User: My starting design is a 93-residue minibinder against a DUF736 family protein from Roseobacteraceae.

Target: MTTNCIKFESAVIETAKGVDSISTLPFDIDITVEPVASDNPMAPTHRVLGRSPRGSLVECGGIWKKQNRDAGCDYFTLSIRDFGFNANLGKAANQSDNMVQEVIPWSSKEA

Starting design: SKLKEFMKYFKKNYSDDAVQMGIWIFARDGQKLFEKILSAKSDKELKKIVEDRAKRNFLNFSESFEEKLEAFSKALKEILKEKKAGELSFLNN

In silico complex, binder last:
Amino acid sequence: MTTNCIKFESAVIETAKGVDSISTLPFDIDITVEPVASDNPMAPTHRVLGRSPRGSLVECGGIWKKQNRDAGCDYFTLSIRDFGFNANLGKAANQSDNMVQEVIPWSSKEA
Amino acid sequence: SKLKEFMKYFKKNYSDDAVQMGIWIFARDGQKLFEKILSAKSDKELKKIVEDRAKRNFLNFSESFEEKLEAFSKALKEILKEKKAGELSFLNN
Repeated sequence: MTTNCIKFESAVIETAKGVDSISTLPFDIDITVEPVASDNPMAPTHRVLGRSPRGSLVECGGIWKKQNRDAGCDYFTLSIRDFGFNANLGKAANQSDNMVQEVIPWSSKEA
Repeated sequence: SKLKEFMKYFKKNYSDDAVQMGIWIFARDGQKLFEKILSAKSDKELKKIVEDRAKRNFLNFSESFEEKLEAFSKALKEILKEKKAGELSFLNN
């Protein structure tokens, strides 16, 4: 079983559903990610649904596509607002496509 | 910019693991970090810069992350060696 790796249903992750279990020291939560159709480039590409202790799926965050213009790269971020959790997504090792995305927790604090 | 040219070179010449780490590590304040990397005076200093950034800004939970970090660090060492030898003109100024 793999935690902190979202398994998407297709390699075109922007339009695919996905599932994961996110495990950190303060929390351990099952999530589902669902694509959101929007023309707004500031809107998330996915909503993140977390499984509550009572077993209900509750919208708790989102995934956004970000640009790094200085590096000429795009990347995805994930946030779960109620836990203050922020992460980058990236292609998992040993994958031929983007279907498995690692969840790498991230902080805005420097040095 | 040099960082953009660097990432083009990196994507062309190095593994997906090294490239993915570069995308993550340069995602925020990447230009400043890149300049610090180019100014490193030893392999020990370079390793410290990269590891400090990775450990401070990322909460590493996987062996896959460590593999990517190692691939990235090895690639940087090779690139800086080539730069010091006068190669890779886009980095030499």

How does it sit?

Model: In the binder's first helix, L3, K4 and M7 lie against target residues D70 to C73. Binder I23 and A27 meet the target's Y75, while binder W24, F58 and F65 gather around its I104. Binder N57 and L59 make backbone hydrogen bonds with target S107 and P105, and binder S64 and K68 hold target E102.

Every structure and outcome here is computed, with no laboratory measurement behind it.

User: Can R28K be regarded as beneficial for engaging the target?

Model: No, it is predicted to be inconsequential. The binder's loop arginine rests on target W106, whereas lysine only grazes it, suggesting that this contact contributes little. The starting sequence remains the working design.

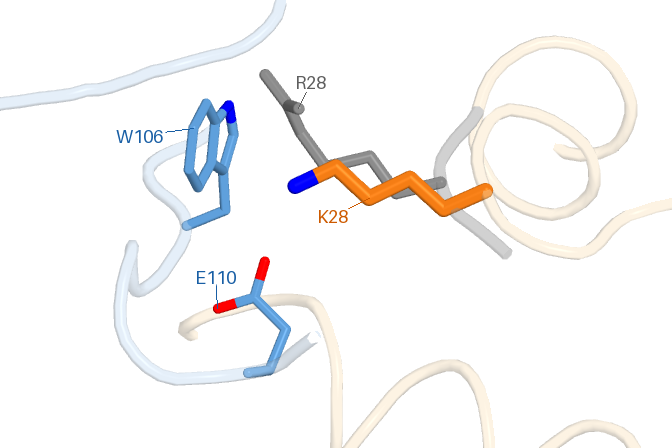
R28K near target W106 and E110, with the old side chain gray, the new one orange and target residues blue. Throughout, dashed lines are the polar contacts of just the one model drawn; the text follows the consensus of the predictions, so the two can differ.

User: Characterise the binding outcome of F61Y.

Model: Essentially unchanged predicted binding. Binder F61, in a loop, leans on target P105, while tyrosine finds no lasting contact. That ring packing seems dispensable, and the mutation is not adopted.

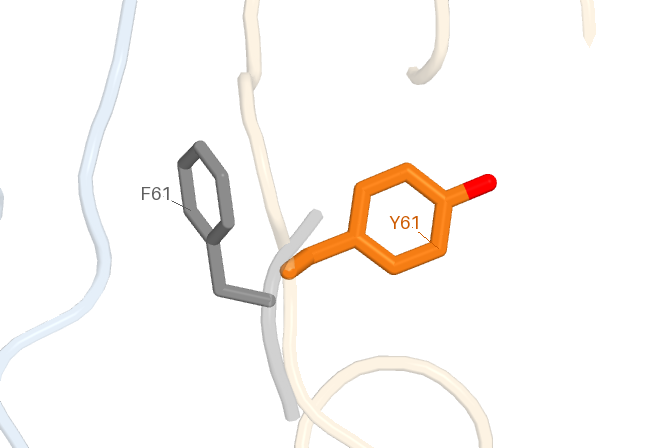
F61Y, with the old binder laid onto the new pose and no target residue close enough to draw.

User: If S62W were adopted, would it be worth keeping?

Model: No, predicted binding declines. The binder's loop serine just brushes target E102, and the candidate cannot be placed reliably. Tryptophan may be too bulky here.

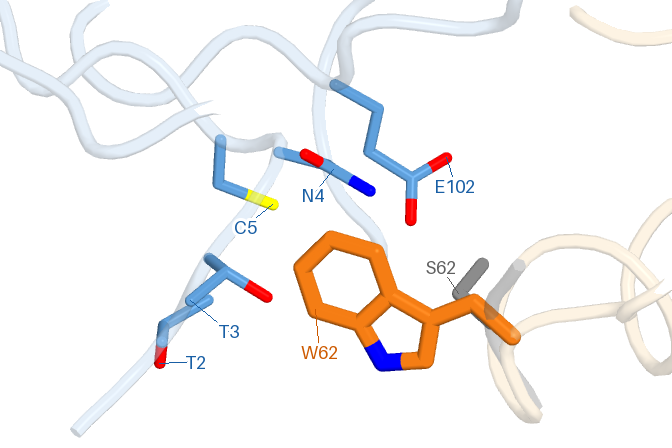
S62W laid onto the earlier pose, near target T2 to C5 and E102.

User: Is L3I/F61R better, worse or the same as the working design?

Model: Far worse, by prediction. Binder L3 sits against target D70 and A71, and binder F61 against target P105. The candidate's position is uncertain, so the effects of branching in the helix and charge in the loop cannot be separated.

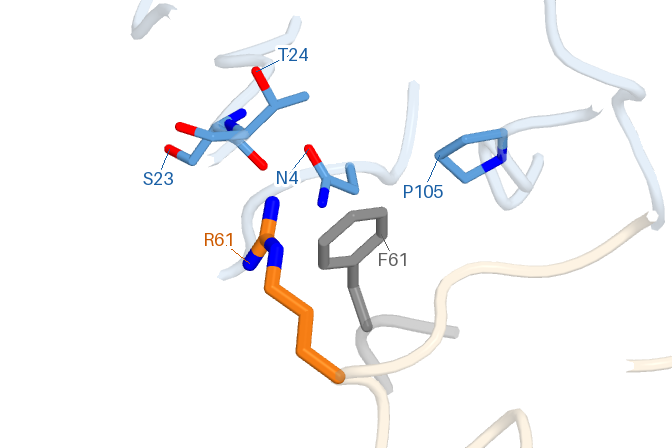
F61R laid onto the earlier pose, near target N4, S23, T24 and P105.

User: Would you expect A27M/R53F to help?

Model: No, it is expected to hinder engagement greatly. Binder A27 touches target Y75, while binder R53, in the fourth helix, has no stable partner on the target. No dependable complex emerges to show which mutation is responsible.

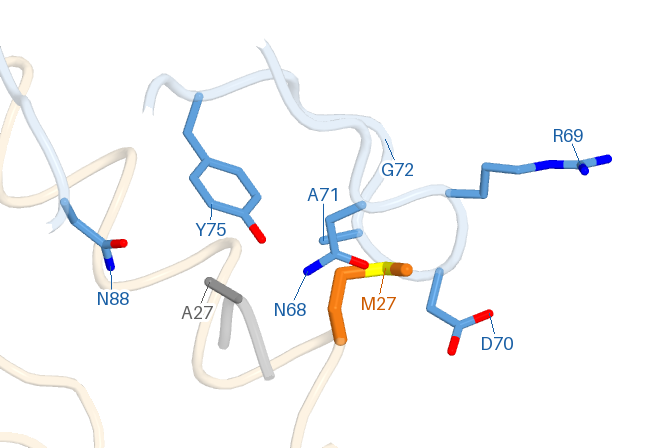
A27M laid onto the earlier pose, near target N68 to G72, Y75 and N88.

User: Suppose someone swapped in F26H/F58Y. Would that be an upgrade?

Model: No, a large predicted downgrade. The backbone of binder F26 bonds to target N68, and binder F58 nestles against target I104 and W106. Both rings become more polar, which may disturb hydrophobic packing, but the new arrangement is too uncertain to tell.

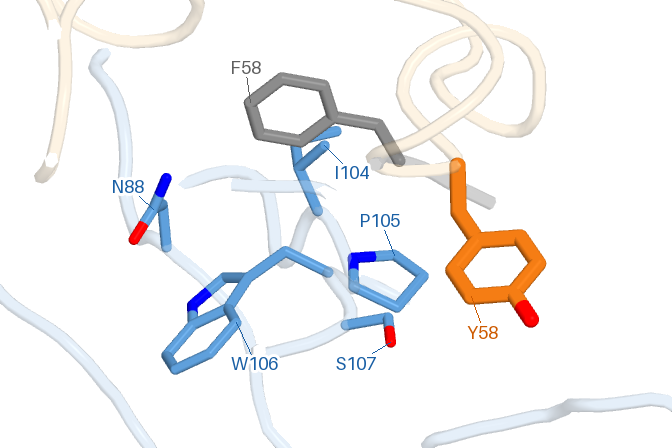
F58Y beside target N88 and I104 to S107.

User: Can R28I/F58L be regarded as beneficial?

Model: No, it is predicted to be detrimental. Both original binder residues touch target W106, and the candidate has no convincing placement. Losing an aromatic ring beside that tryptophan could matter, though neither mutation is seen alone.

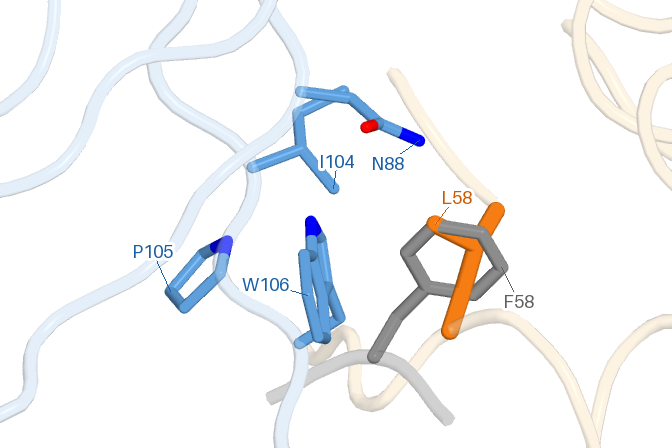
F58L beside target N88, I104, P105 and W106.

User: How would you characterise the outcome of R28V?

Model: Binding is about unchanged in the prediction. Valine gives up the contact with target W106, and binder S1 loses its hydrogen bond to target D70. As with lysine, the arginine seems unnecessary in this working design, which stays as it is.

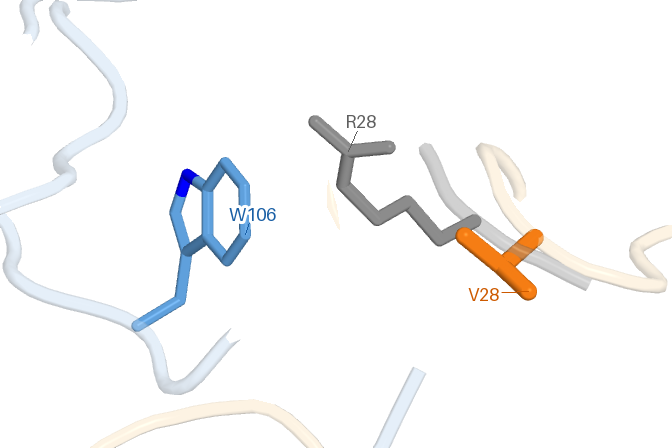
R28V near target W106.

User: Would D29H/F65H be worth keeping?

Model: No, modelled binding declines. Binder D29 sits near the like-charged target E110, and binder F65 covers target I104. Poorer hydrophobic packing might outweigh any relief of repulsion, but there is no trustworthy structure to confirm that.

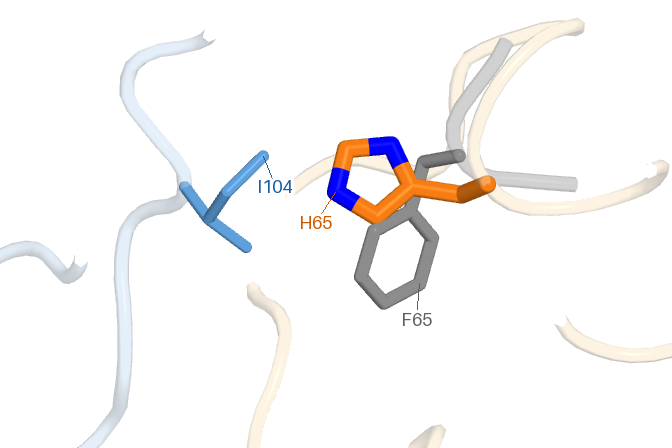
F65H beside target I104.

User: Is A27I/L59E better, worse or the same?

Model: Far better, by prediction, and it becomes the working design. Binder I27 keeps the loop's contact with target Y75 and also reaches target N68. Binder E59 retains the backbone bond to target P105, adding packing on target W106 and S107 and a hydrogen bond to the S108 backbone.

Elsewhere, binder D17 gains target A93 and N94, and binder G30 bonds to target D70, while the S1 bond to target D70 and K4 contact with target G72 disappear. Fuller packing and a new polar contact could both contribute, and neither mutation can take sole credit.

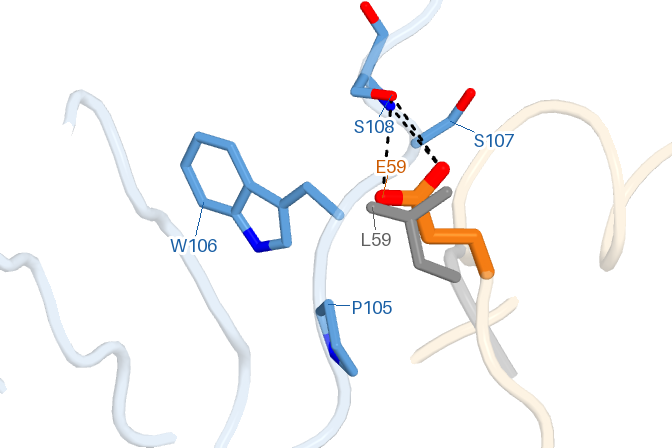
L59E beside target P105, W106, S107 and S108.

User: Would you expect I23T to help on top of that?

Model: Yes, it is predicted to help, and it joins the working design. In the binder's second helix, threonine sits on target C73 and Y75 and makes a backbone bond to target N68, just as isoleucine does. A smaller, more polar side chain suits this spot, but the contacts do not explain why.

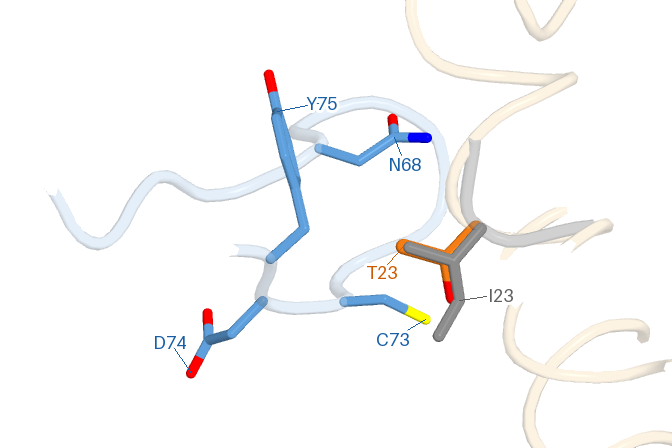
I23T beside target N68, C73, D74 and Y75.

User: Would swapping in L3K/E59A be an upgrade?

Model: No, a steep predicted downgrade. Binder K3 forms a salt bridge with target D70 but lacks leucine's contact with target A71. Binder A59 keeps only the backbone bond to target P105, losing glutamate's hold along P105 to S108. Binder K4, M7 and F26 also lose contacts, although K11 and W24 gain some. The gains apparently cannot cover the losses, which may stem from either mutation.

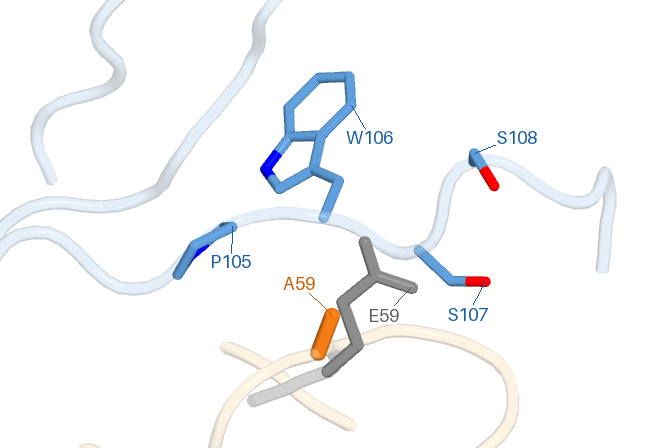
E59A beside target P105 to S108.

User: Can R28L/E59F be regarded as beneficial?

Model: No, it is predicted to be strongly detrimental. In the working design, R28 now forms a salt bridge with target E110, and binder E59 bonds to target S108. Hydrophobic side chains can do neither, a plausible explanation, although the candidate's placement is unresolved.

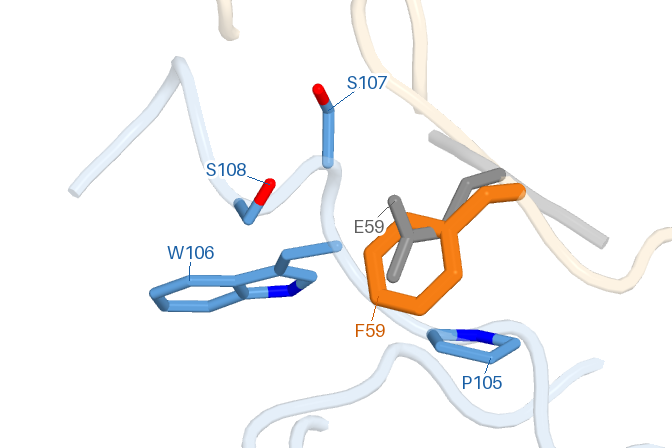
E59F laid onto the earlier pose, beside target P105 to S108.

User: Characterise the outcome of S64D.

Model: Severely impaired predicted binding. Serine, in the binder's fifth helix, hydrogen-bonds to target E102 and the A93 backbone. Aspartate keeps the A93 bond but puts a negative charge beside E102, so repulsion is the likely cause. Binder D17 and E67 also lose their bonds to target N94.

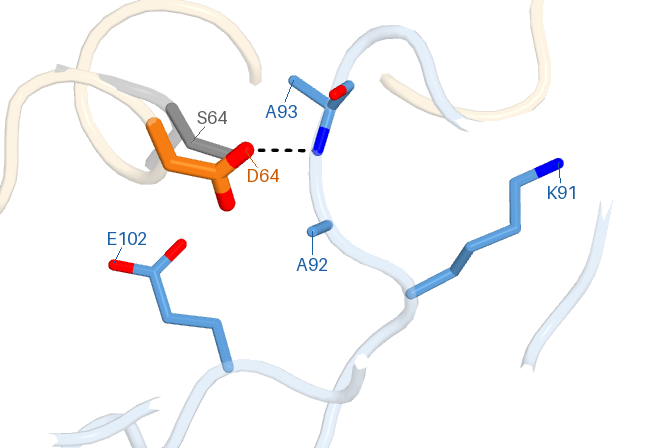
S64D beside target K91, A92, A93 and E102.

User: If D17N were adopted, would it be worth keeping?

Model: No, computed binding declines. Aspartate, in the binder's second helix, touches target A93 and bonds to the backbone of target N94. Asparagine bonds to the A93 backbone instead, and binder W24 slips off target L89. The carboxylate may be the better partner for this target loop.

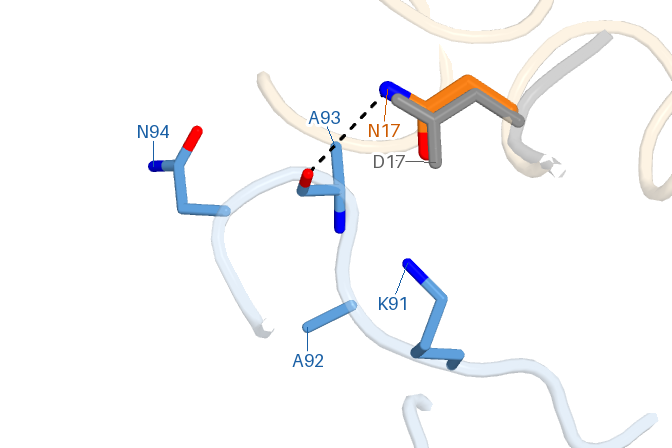
D17N beside target K91 to N94.

User: Is F26H/E67D better, worse or the same?

Model: Far worse, by prediction. Binder F26 bonds through its backbone to target N68, while binder E67 reaches target A93 and N94. The candidate has no reliable fit. Aspartate may be too short, and F26H appears in an earlier poor candidate too, but neither effect is isolated.

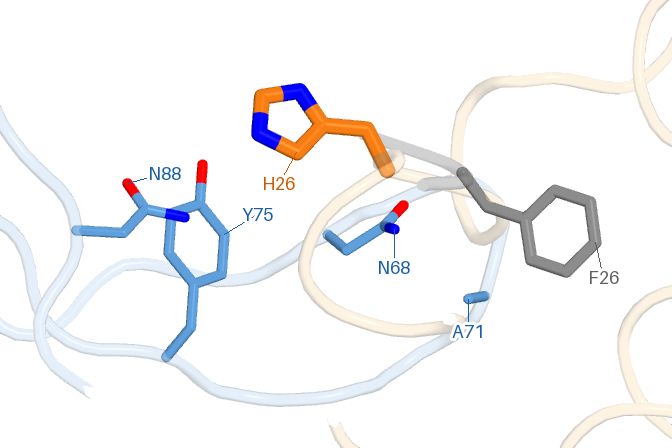
F26H laid onto the earlier pose, near target N68, A71, Y75 and N88.

User: Would you expect Q31E/N60K to help?

Model: No, it is expected to hinder engagement. Binder E31, in the third helix, keeps glutamine's backbone bond to target D70 but now lies against that acidic residue. Binder K60 loses asparagine's contact with target P105. Binder D17 also releases target A93 and N94, and binder E59 leaves target W106. Either mutation could be behind this loosening.

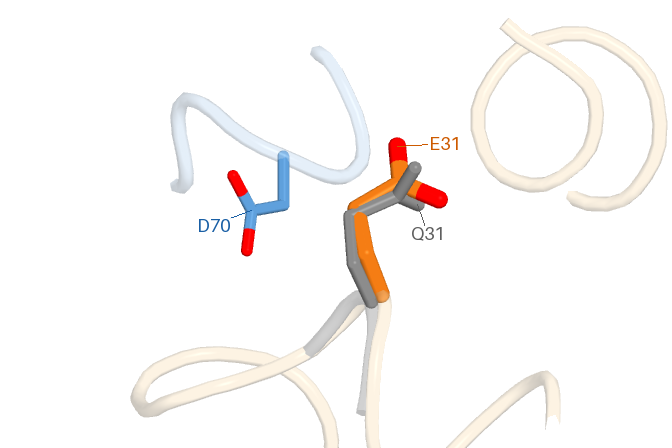
Q31E beside target D70.

User: Which design comes out best overall?

Model: The one carrying I23T/A27I/L59E, which is predicted to bind far better than the start and has a confidently modelled interface.

Final design: SKLKEFMKYFKKNYSDDAVQMGTWIFIRDGQKLFEKILSAKSDKELKKIVEDRAKRNFENFSESFEEKLEAFSKALKEILKEKKAGELSFLNN

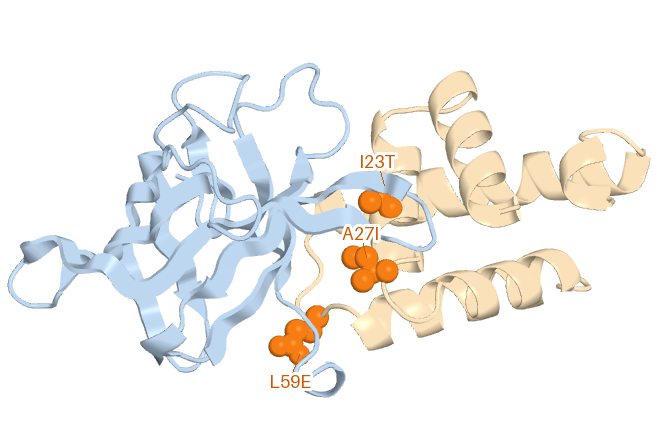
The final complex, with the target pale blue, the binder pale orange and the I23T/A27I/L59E side chains as orange spheres.

User: What does this target want from a binder?

Model: The predictions favor an aromatic cluster of binder W24, F58 and F65 around target I104, with binder L3 and M7 covering target A71. They prefer threonine to isoleucine at binder position 23, against target C73 and Y75. They also favor, as a pair, binder I27 on target Y75 and binder E59 along target P105 to S108.

Around that packing, they favor polar partners: binder D17 and E67 for target A93 and N94, and a neutral S64 and positive K68 for target E102. Binder position 28 tolerates lysine or valine in the starting design, though its arginine later pairs with target E110.

They argue against an acid at binder position 64, asparagine at 17 and tryptophan at 62. Replacing binder F26, F58, E59 or F65 also looks risky, although that evidence comes only from paired mutations.